Student: The target is the SUKH-3 immunity protein of a toxin-antitoxin system from Actinomycetes: MEQDTRNGTAPLVRDVLPVLTAELVRLLEEEGERELAICAHDLRIVADCGCGDDFCQSFYTEPRPHGPYGPGHRNVCLVVDRGYLILDVVHGRIMFVEVLDRPELRPALTAALAAARAAASPTPPTGAEA

The starting binder is a nanobody, numbered sequentially along its chain: EVQLVESGGGLVQPGGSLRLSCAASGFTFRLFHMGWFRQAPGQEREFVALISNNGGSTDYSDSAKGRFTISRDNAKNTVYLQMNSLKPEDTGVYFCAAVGVAHYNTDESYFAYWGQGTQVTVSS

Tutor: All structures and effects of sequence changes here are computed predictions, not measurements.

Student: What is your best estimate for a binder with glycine in place of Asn53 and isoleucine in place of Ala102: does the pair strengthen, weaken or preserve binding?

Tutor: Weakens, by this estimate. In the binder's CDR3 loop, Ala102 rests against target Phe96 and Glu98, with a backbone hydrogen bond to Glu98, while Asn53 in CDR2 only grazes target Phe55. The mutant has no reliable predicted placement. Isoleucine may crowd the space alanine occupies, but either swap could be responsible.

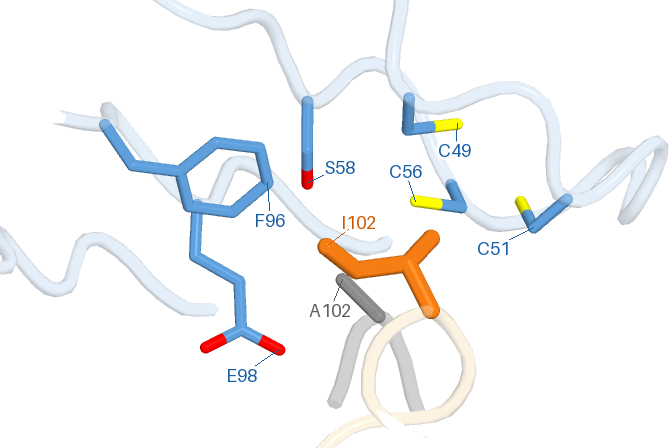
Isoleucine in place of Ala102 near target Phe96 and Glu98, with the old side chain gray, the new one orange and target residues blue. Throughout, dashed lines are the polar contacts of just the one model drawn; only those that persist from model to model count as bonds in the text.

Student: Is serine in place of Ala102, with leucine in place of Ser109, likely to harm binding?

Tutor: No, it is predicted to be beneficial. Ser102 keeps alanine's contacts and adds side-chain hydrogen bonds to target Ser58 and Glu98. Leu109 gives up serine's hydrogen bond to target His73 but still lies against that ring. A small hydroxyl at 102 plausibly suits its polar neighbours, though the credit belongs to the pair. This mutant becomes the parent sequence, on which further swaps are made.

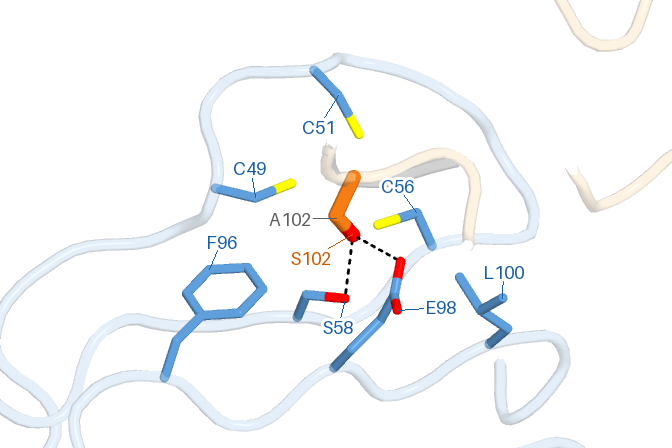
Serine in place of Ala102, near target Ser58, Phe96 and Glu98.

Student: Does the mutant with tyrosine in place of Phe27 and histidine in place of Gly100 show enhanced affinity over the parent sequence?

Tutor: No, predicted affinity is greatly diminished. Phe27, in CDR1, leans on target Tyr84, and Gly100, in CDR3, just brushes target Glu98 and Leu100. No dependable complex emerges for the mutant. There may be too little room for a ring at 100, but the added hydroxyl at 27 could also matter.

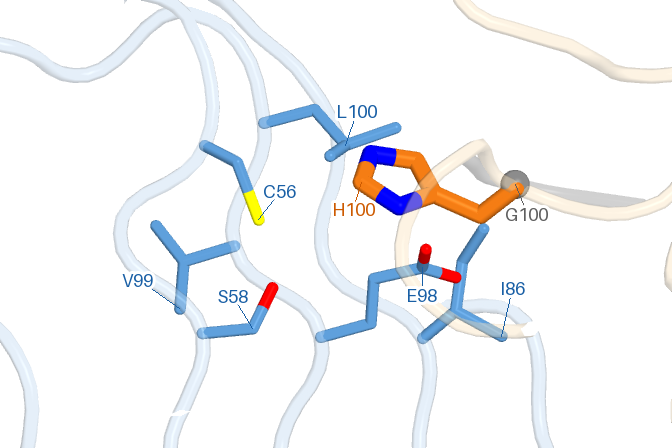
Histidine in place of Gly100, overlaid on the earlier pose near target Glu98 and Leu100.

Student: Before I put phenylalanine in place of His103 and arginine in place of Tyr110 on the order sheet, do they hurt binding?

Tutor: Yes, modelled binding suffers. Binder His103 hydrogen-bonds to target Asp88 and touches Phe96, while binder Tyr110 nestles against target Tyr69, His73 and Asp88. The mutant's placement is uncertain, but phenylalanine cannot make histidine's hydrogen bond, and arginine lacks tyrosine's aromatic ring. Either loss could count.

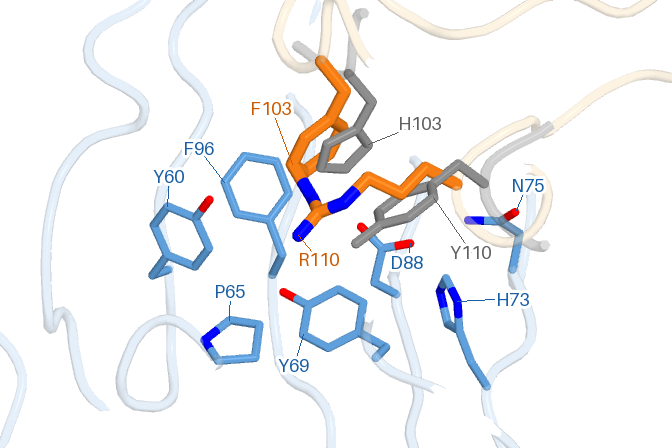
Arginine in place of Tyr110 and phenylalanine in place of His103, near target Tyr69, His73, Asp88 and Phe96.

Student: Predict the consequence of glutamate in place of Ser102 for target engagement.

Tutor: Weaker engagement is expected. The swap removes the hydroxyl that bonds to target Ser58 and Glu98, and the new contacts cannot be assigned with confidence. I infer that a longer, negatively charged side chain fits poorly beside the target's acidic Glu98.

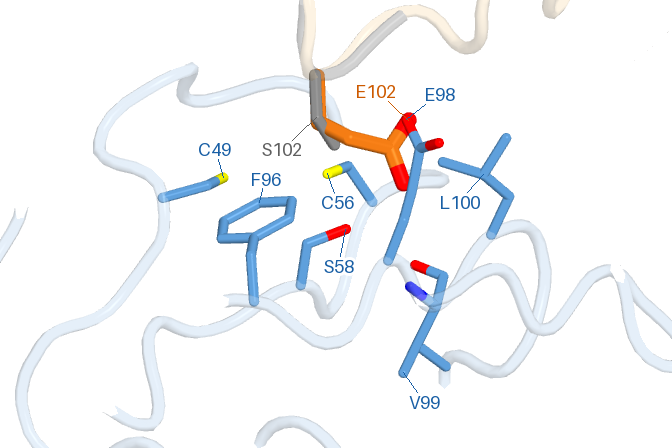
Glutamate in place of Ser102, overlaid on the earlier pose near target Ser58, Phe96 and Glu98.

Student: How does the mutant with threonine in place of Tyr110 compare with the parent sequence in affinity?

Tutor: It falls far short in the prediction, with no convincing bound arrangement. Threonine is probably too short to span target Tyr69, His73 and Asp88 as tyrosine does. Because this swap comes alone, it points directly to the value of the binder's Tyr110.

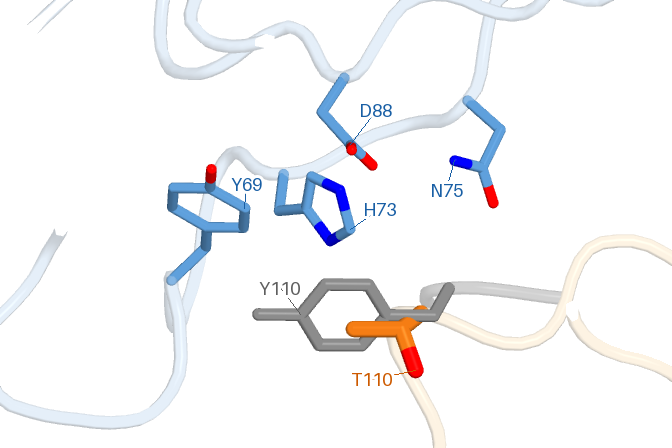
Threonine in place of Tyr110, near target Tyr69, His73 and Asp88.

Student: Would you estimate that tyrosine in place of Asp107, with arginine in place of Tyr110, strengthens, weakens or preserves binding?

Tutor: Weakens it greatly, by this estimate. Asp107, in CDR3, only skims target Pro68, whereas the swap at 110 again removes a well-seated ring. Arginine could in principle pair with target Asp88, but there is no trustworthy structure to support that, and the two effects cannot be separated here.

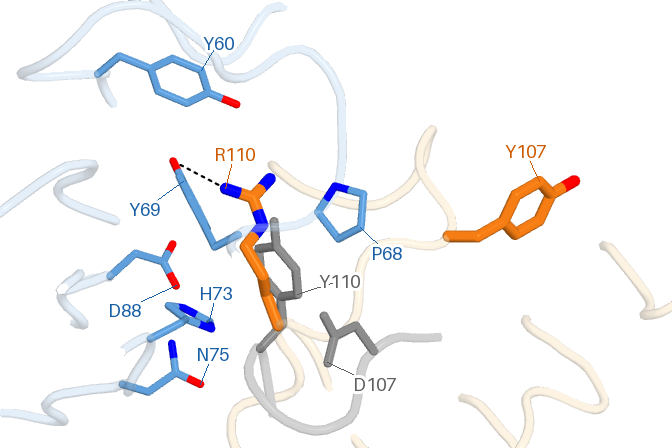
Arginine in place of Tyr110 and tyrosine in place of Asp107, near target Pro68, Tyr69, His73 and Asp88.

Student: Is aspartate in place of Gly56 likely to be harmful to binding?

Tutor: No, the prediction is that it is beneficial. This CDR2 position makes no lasting contact with the target as either residue. Elsewhere, binder His103 now packs against target Asp88, its hydrogen-bond partner, but the contacts do not really explain the gain. Asp56 joins the parent sequence.

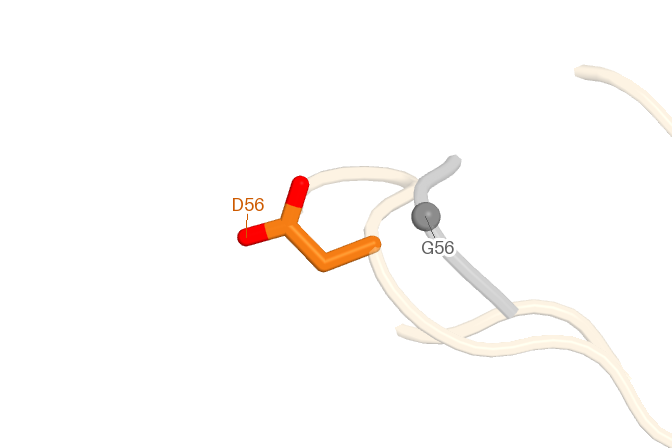
Aspartate in place of Gly56, with no target residue close enough to be drawn.

Student: Does tyrosine in place of Asp107, on its own, enhance affinity over the parent sequence?

Tutor: No, computed affinity is sharply diminished, even with binder Tyr110 intact. Aspartate has only a glancing contact with target Pro68, yet the mutant cannot be placed reliably. Perhaps a bulky ring here disturbs the shape of CDR3.

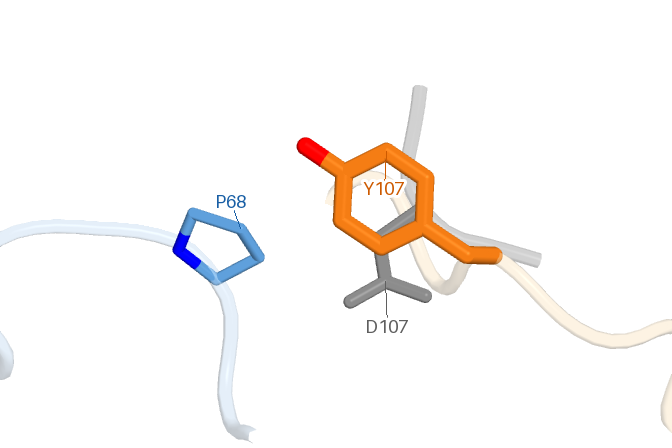
Tyrosine in place of Asp107, near target Pro68.

Student: Before I order tyrosine in place of Leu31, tell me: does it hurt binding?

Tutor: No, it is actually predicted to help. Leu31, in CDR1, sits against target Phe55, Tyr84 and Leu100. Tyrosine keeps those contacts and also reaches target Asp101, touching it and forming a hydrogen bond. A ring tipped with a hydroxyl seems well suited to a hydrophobic patch with a polar rim. Tyr31 is carried forward.

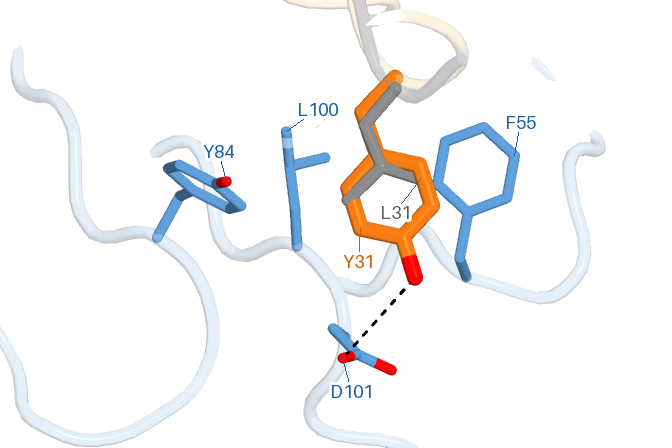
Tyrosine in place of Leu31, near target Phe55, Tyr84, Leu100 and Asp101.

Student: On this updated parent sequence, predict the consequence of tyrosine in place of Asp107.

Tutor: Much weaker engagement is predicted. As before, aspartate lightly brushes target Pro68, and the tyrosine mutant has no credible placement. The improvement in CDR1 apparently cannot offset this change in CDR3.

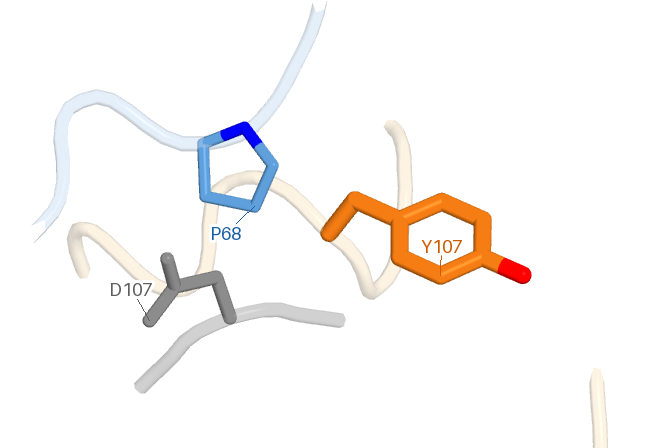
Tyrosine in place of Asp107, overlaid on the earlier pose near target Pro68.

Student: How does affinity compare with the parent sequence given serine in place of Asp107 and valine in place of Ala112?

Tutor: This mutant outperforms it in the prediction. Ser107 settles against target Pro68. Ala112 scarcely reaches target Asn75 and Cys77, whereas valine packs against Asn75 and Ile86. Binder Leu109 and Phe111 gain backbone hydrogen bonds to target Asn75, and binder Tyr110 bonds to the backbone of target Tyr69, although binder Tyr31 loses its bond to target Asp101. A smaller residue at 107 and more hydrophobic bulk at 112 may together seat CDR3 more closely. Both enter the parent sequence.

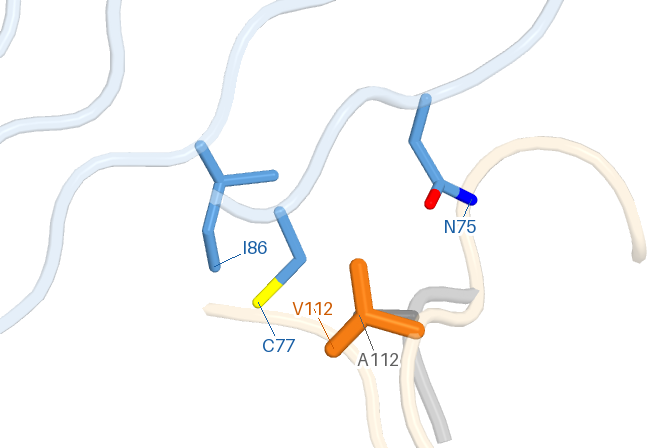
Valine in place of Ala112, near target Asn75, Cys77 and Ile86.

Student: By your best estimate, does threonine in place of Tyr31 strengthen, weaken or preserve binding?

Tutor: Weakens it substantially, by this estimate. Tyrosine covers target Phe55, Tyr84, Leu100 and Asp101, while threonine reaches only Phe55. Binder Val101 picks up a contact with target Leu100, evidently without making up the loss. Taken together, leucine, tyrosine and threonine suggest that this position rewards enough size to cover the patch.

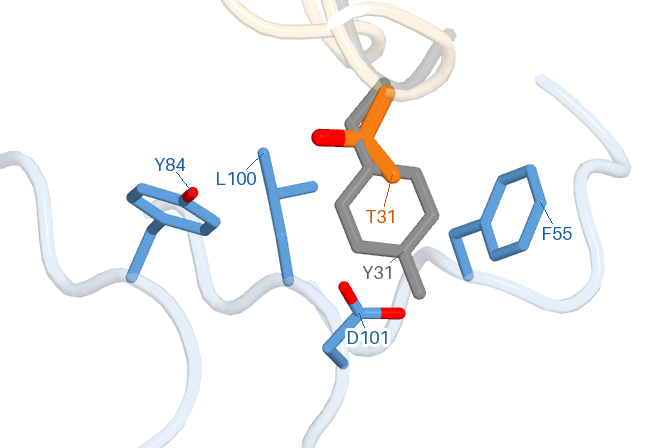
Threonine in place of Tyr31, near target Phe55, Tyr84, Leu100 and Asp101.

Student: Is valine in place of Ser102 likely to be harmful?

Tutor: Yes, it is expected to be very harmful. Serine's hydrogen bonds to target Ser58 and Glu98 disappear, including the backbone bond, and valine lies against target Cys49, Tyr60 and Phe96. Binder His103 loses target Phe96, and binder Leu109 loses target His73 and Asn75. New contacts elsewhere, including hydrogen bonds from binder Tyr31 to target Asp101 and binder Asn53 to target Asp53, do not compensate. A branched, nonpolar side chain seems to shift the loop away from its polar partners.

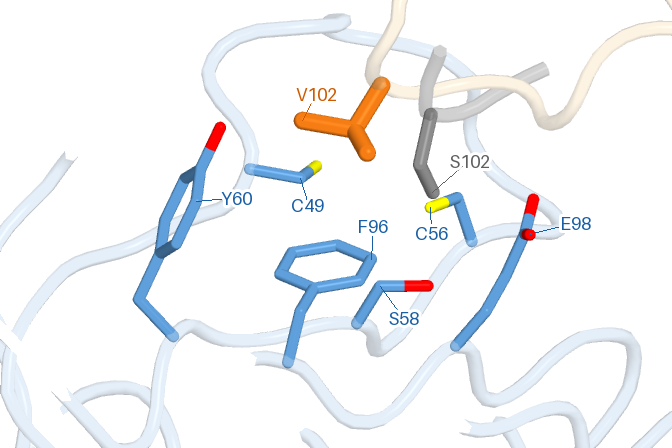
Valine in place of Ser102, near target Cys49, Ser58, Tyr60, Phe96 and Glu98.

Student: Does the mutant with asparagine in place of Gly100 and threonine in place of Leu109 show enhanced affinity?

Tutor: No, modelled affinity is greatly diminished. Asn100 hydrogen-bonds to target Glu98, which glycine hardly contacts, and Thr109 keeps leucine's contacts while adding a bond to target His73. However, binder Val101 and Ser102 lose their backbone bonds to target Glu98, and Ser102 also loses target Ser58. Asparagine may compete with its own loop for Glu98, though neither swap is isolated. New hydrogen bonds can come at the cost of better ones.

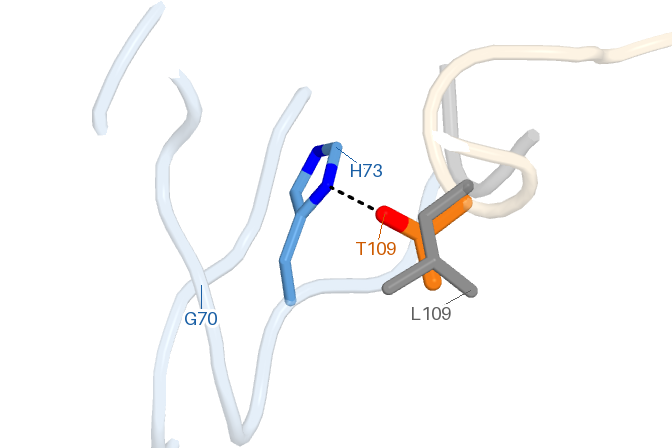
Threonine in place of Leu109, near target Gly70 and His73.

Student: Before leucine in place of Asn105 and serine in place of Phe111 go on the order sheet, do they hurt binding?

Tutor: Yes, predicted binding suffers badly. Within CDR3, Asn105 only grazes target Pro68, and Phe111 bonds to target Asn75 through its backbone, which serine could also do. With no reliable structure for the mutant, these contacts leave the loss unexplained. The phenylalanine ring might support the loop's fold.

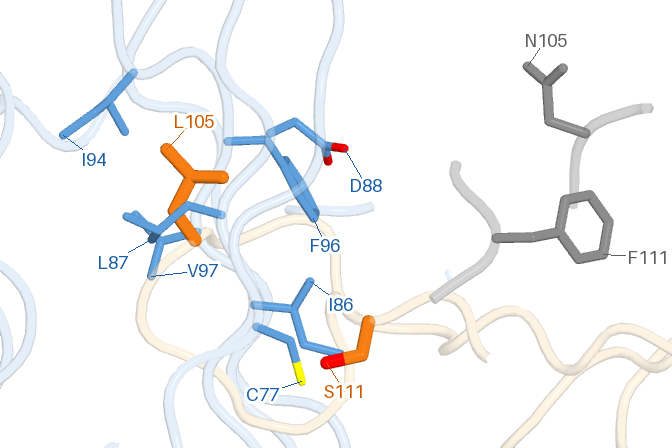
Serine in place of Phe111 and leucine in place of Asn105, overlaid on the earlier pose with target Cys77, Ile86, Asp88 and Phe96.

Student: Predict the consequence of tyrosine in place of both Leu109 and Val112.

Tutor: Far weaker engagement is expected. Tyr109 still touches target His73 and extends to Gly70 and Pro71, but its backbone bond moves from target Asn75 to His73. Tyr112 keeps valine's partners and reaches target Glu98. Meanwhile, binder Ser102 loses its packing and backbone bond with Glu98, and binder His103 no longer packs against target Asp88. The large rings appear to push CDR3 out of position.

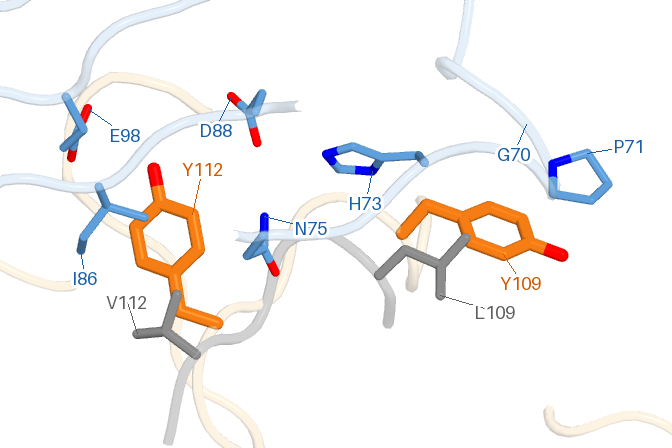
Tyrosine in place of both Leu109 and Val112, near target Gly70, Pro71, His73, Asn75, Ile86 and Glu98.

Student: How does the mutant with histidine in place of Asn53 compare with the parent sequence in affinity?

Tutor: It matches it closely in the prediction. Asparagine makes only marginal contact with target Asp53 and Phe55, while histidine hydrogen-bonds to the former and rests on the latter. Those contacts bring no clear gain, perhaps because they merely replace interactions with water. The parent sequence keeps Asn53.

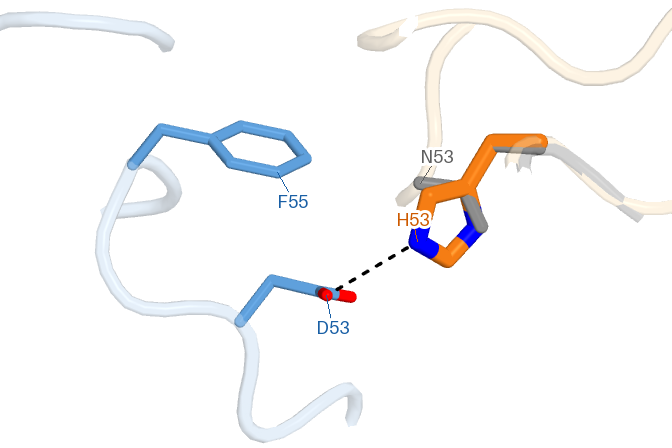
Histidine in place of binder Asn53, near target Asp53 and Phe55.

Student: Which design comes out best overall?

Tutor: The one carrying Tyr31, Asp56, Ser102, Ser107, Leu109 and Val112. Its interface is confidently modelled, and it is predicted to bind far better than the starting nanobody: EVQLVESGGGLVQPGGSLRLSCAASGFTFRYFHMGWFRQAPGQEREFVALISNNGDSTDYSDSAKGRFTISRDNAKNTVYLQMNSLKPEDTGVYFCAAVGVSHYNTSELYFVYWGQGTQVTVSS

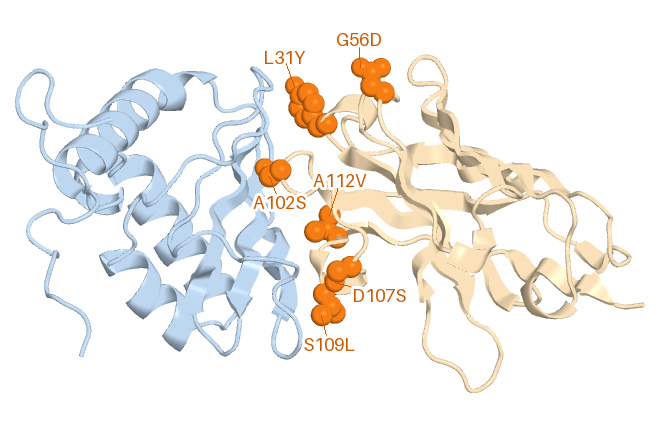
The whole final complex, with the target pale blue, the binder pale orange and side chains that differ from the start as orange spheres.

Student: What does this target want from a binder?

Tutor: In CDR1, the predictions favor broad coverage of the target's hydrophobic patch at Phe55, Tyr84 and Leu100. Tyrosine does this best among the residues tried at binder position 31, while binder Phe27, Thr28 and Phe32 gather around target Tyr84.

In CDR3, they favor keeping the backbone bonds from Val101 and Ser102 to target Glu98, with glycine at 100 and a small hydroxyl at 102 that reaches target Ser58. Binder His103 supplies a polar partner for target Asp88, and binder Tyr110 an aromatic ring against target Tyr69 and His73. Small Ser107 and modestly hydrophobic Val112 are favored as a pair, with the binder's backbone at 109 and 111 bonding to target Asn75. Asp56 in CDR2 helps for no evident reason.

The predictions argue against short side chains at binder positions 31 and 110, branched or acidic ones at 102, and tyrosine at 107. On the less direct evidence of paired swaps, they also discourage enlarging Gly100 or putting large rings at both 109 and 112, where new contacts come at the expense of backbone bonding to target Glu98.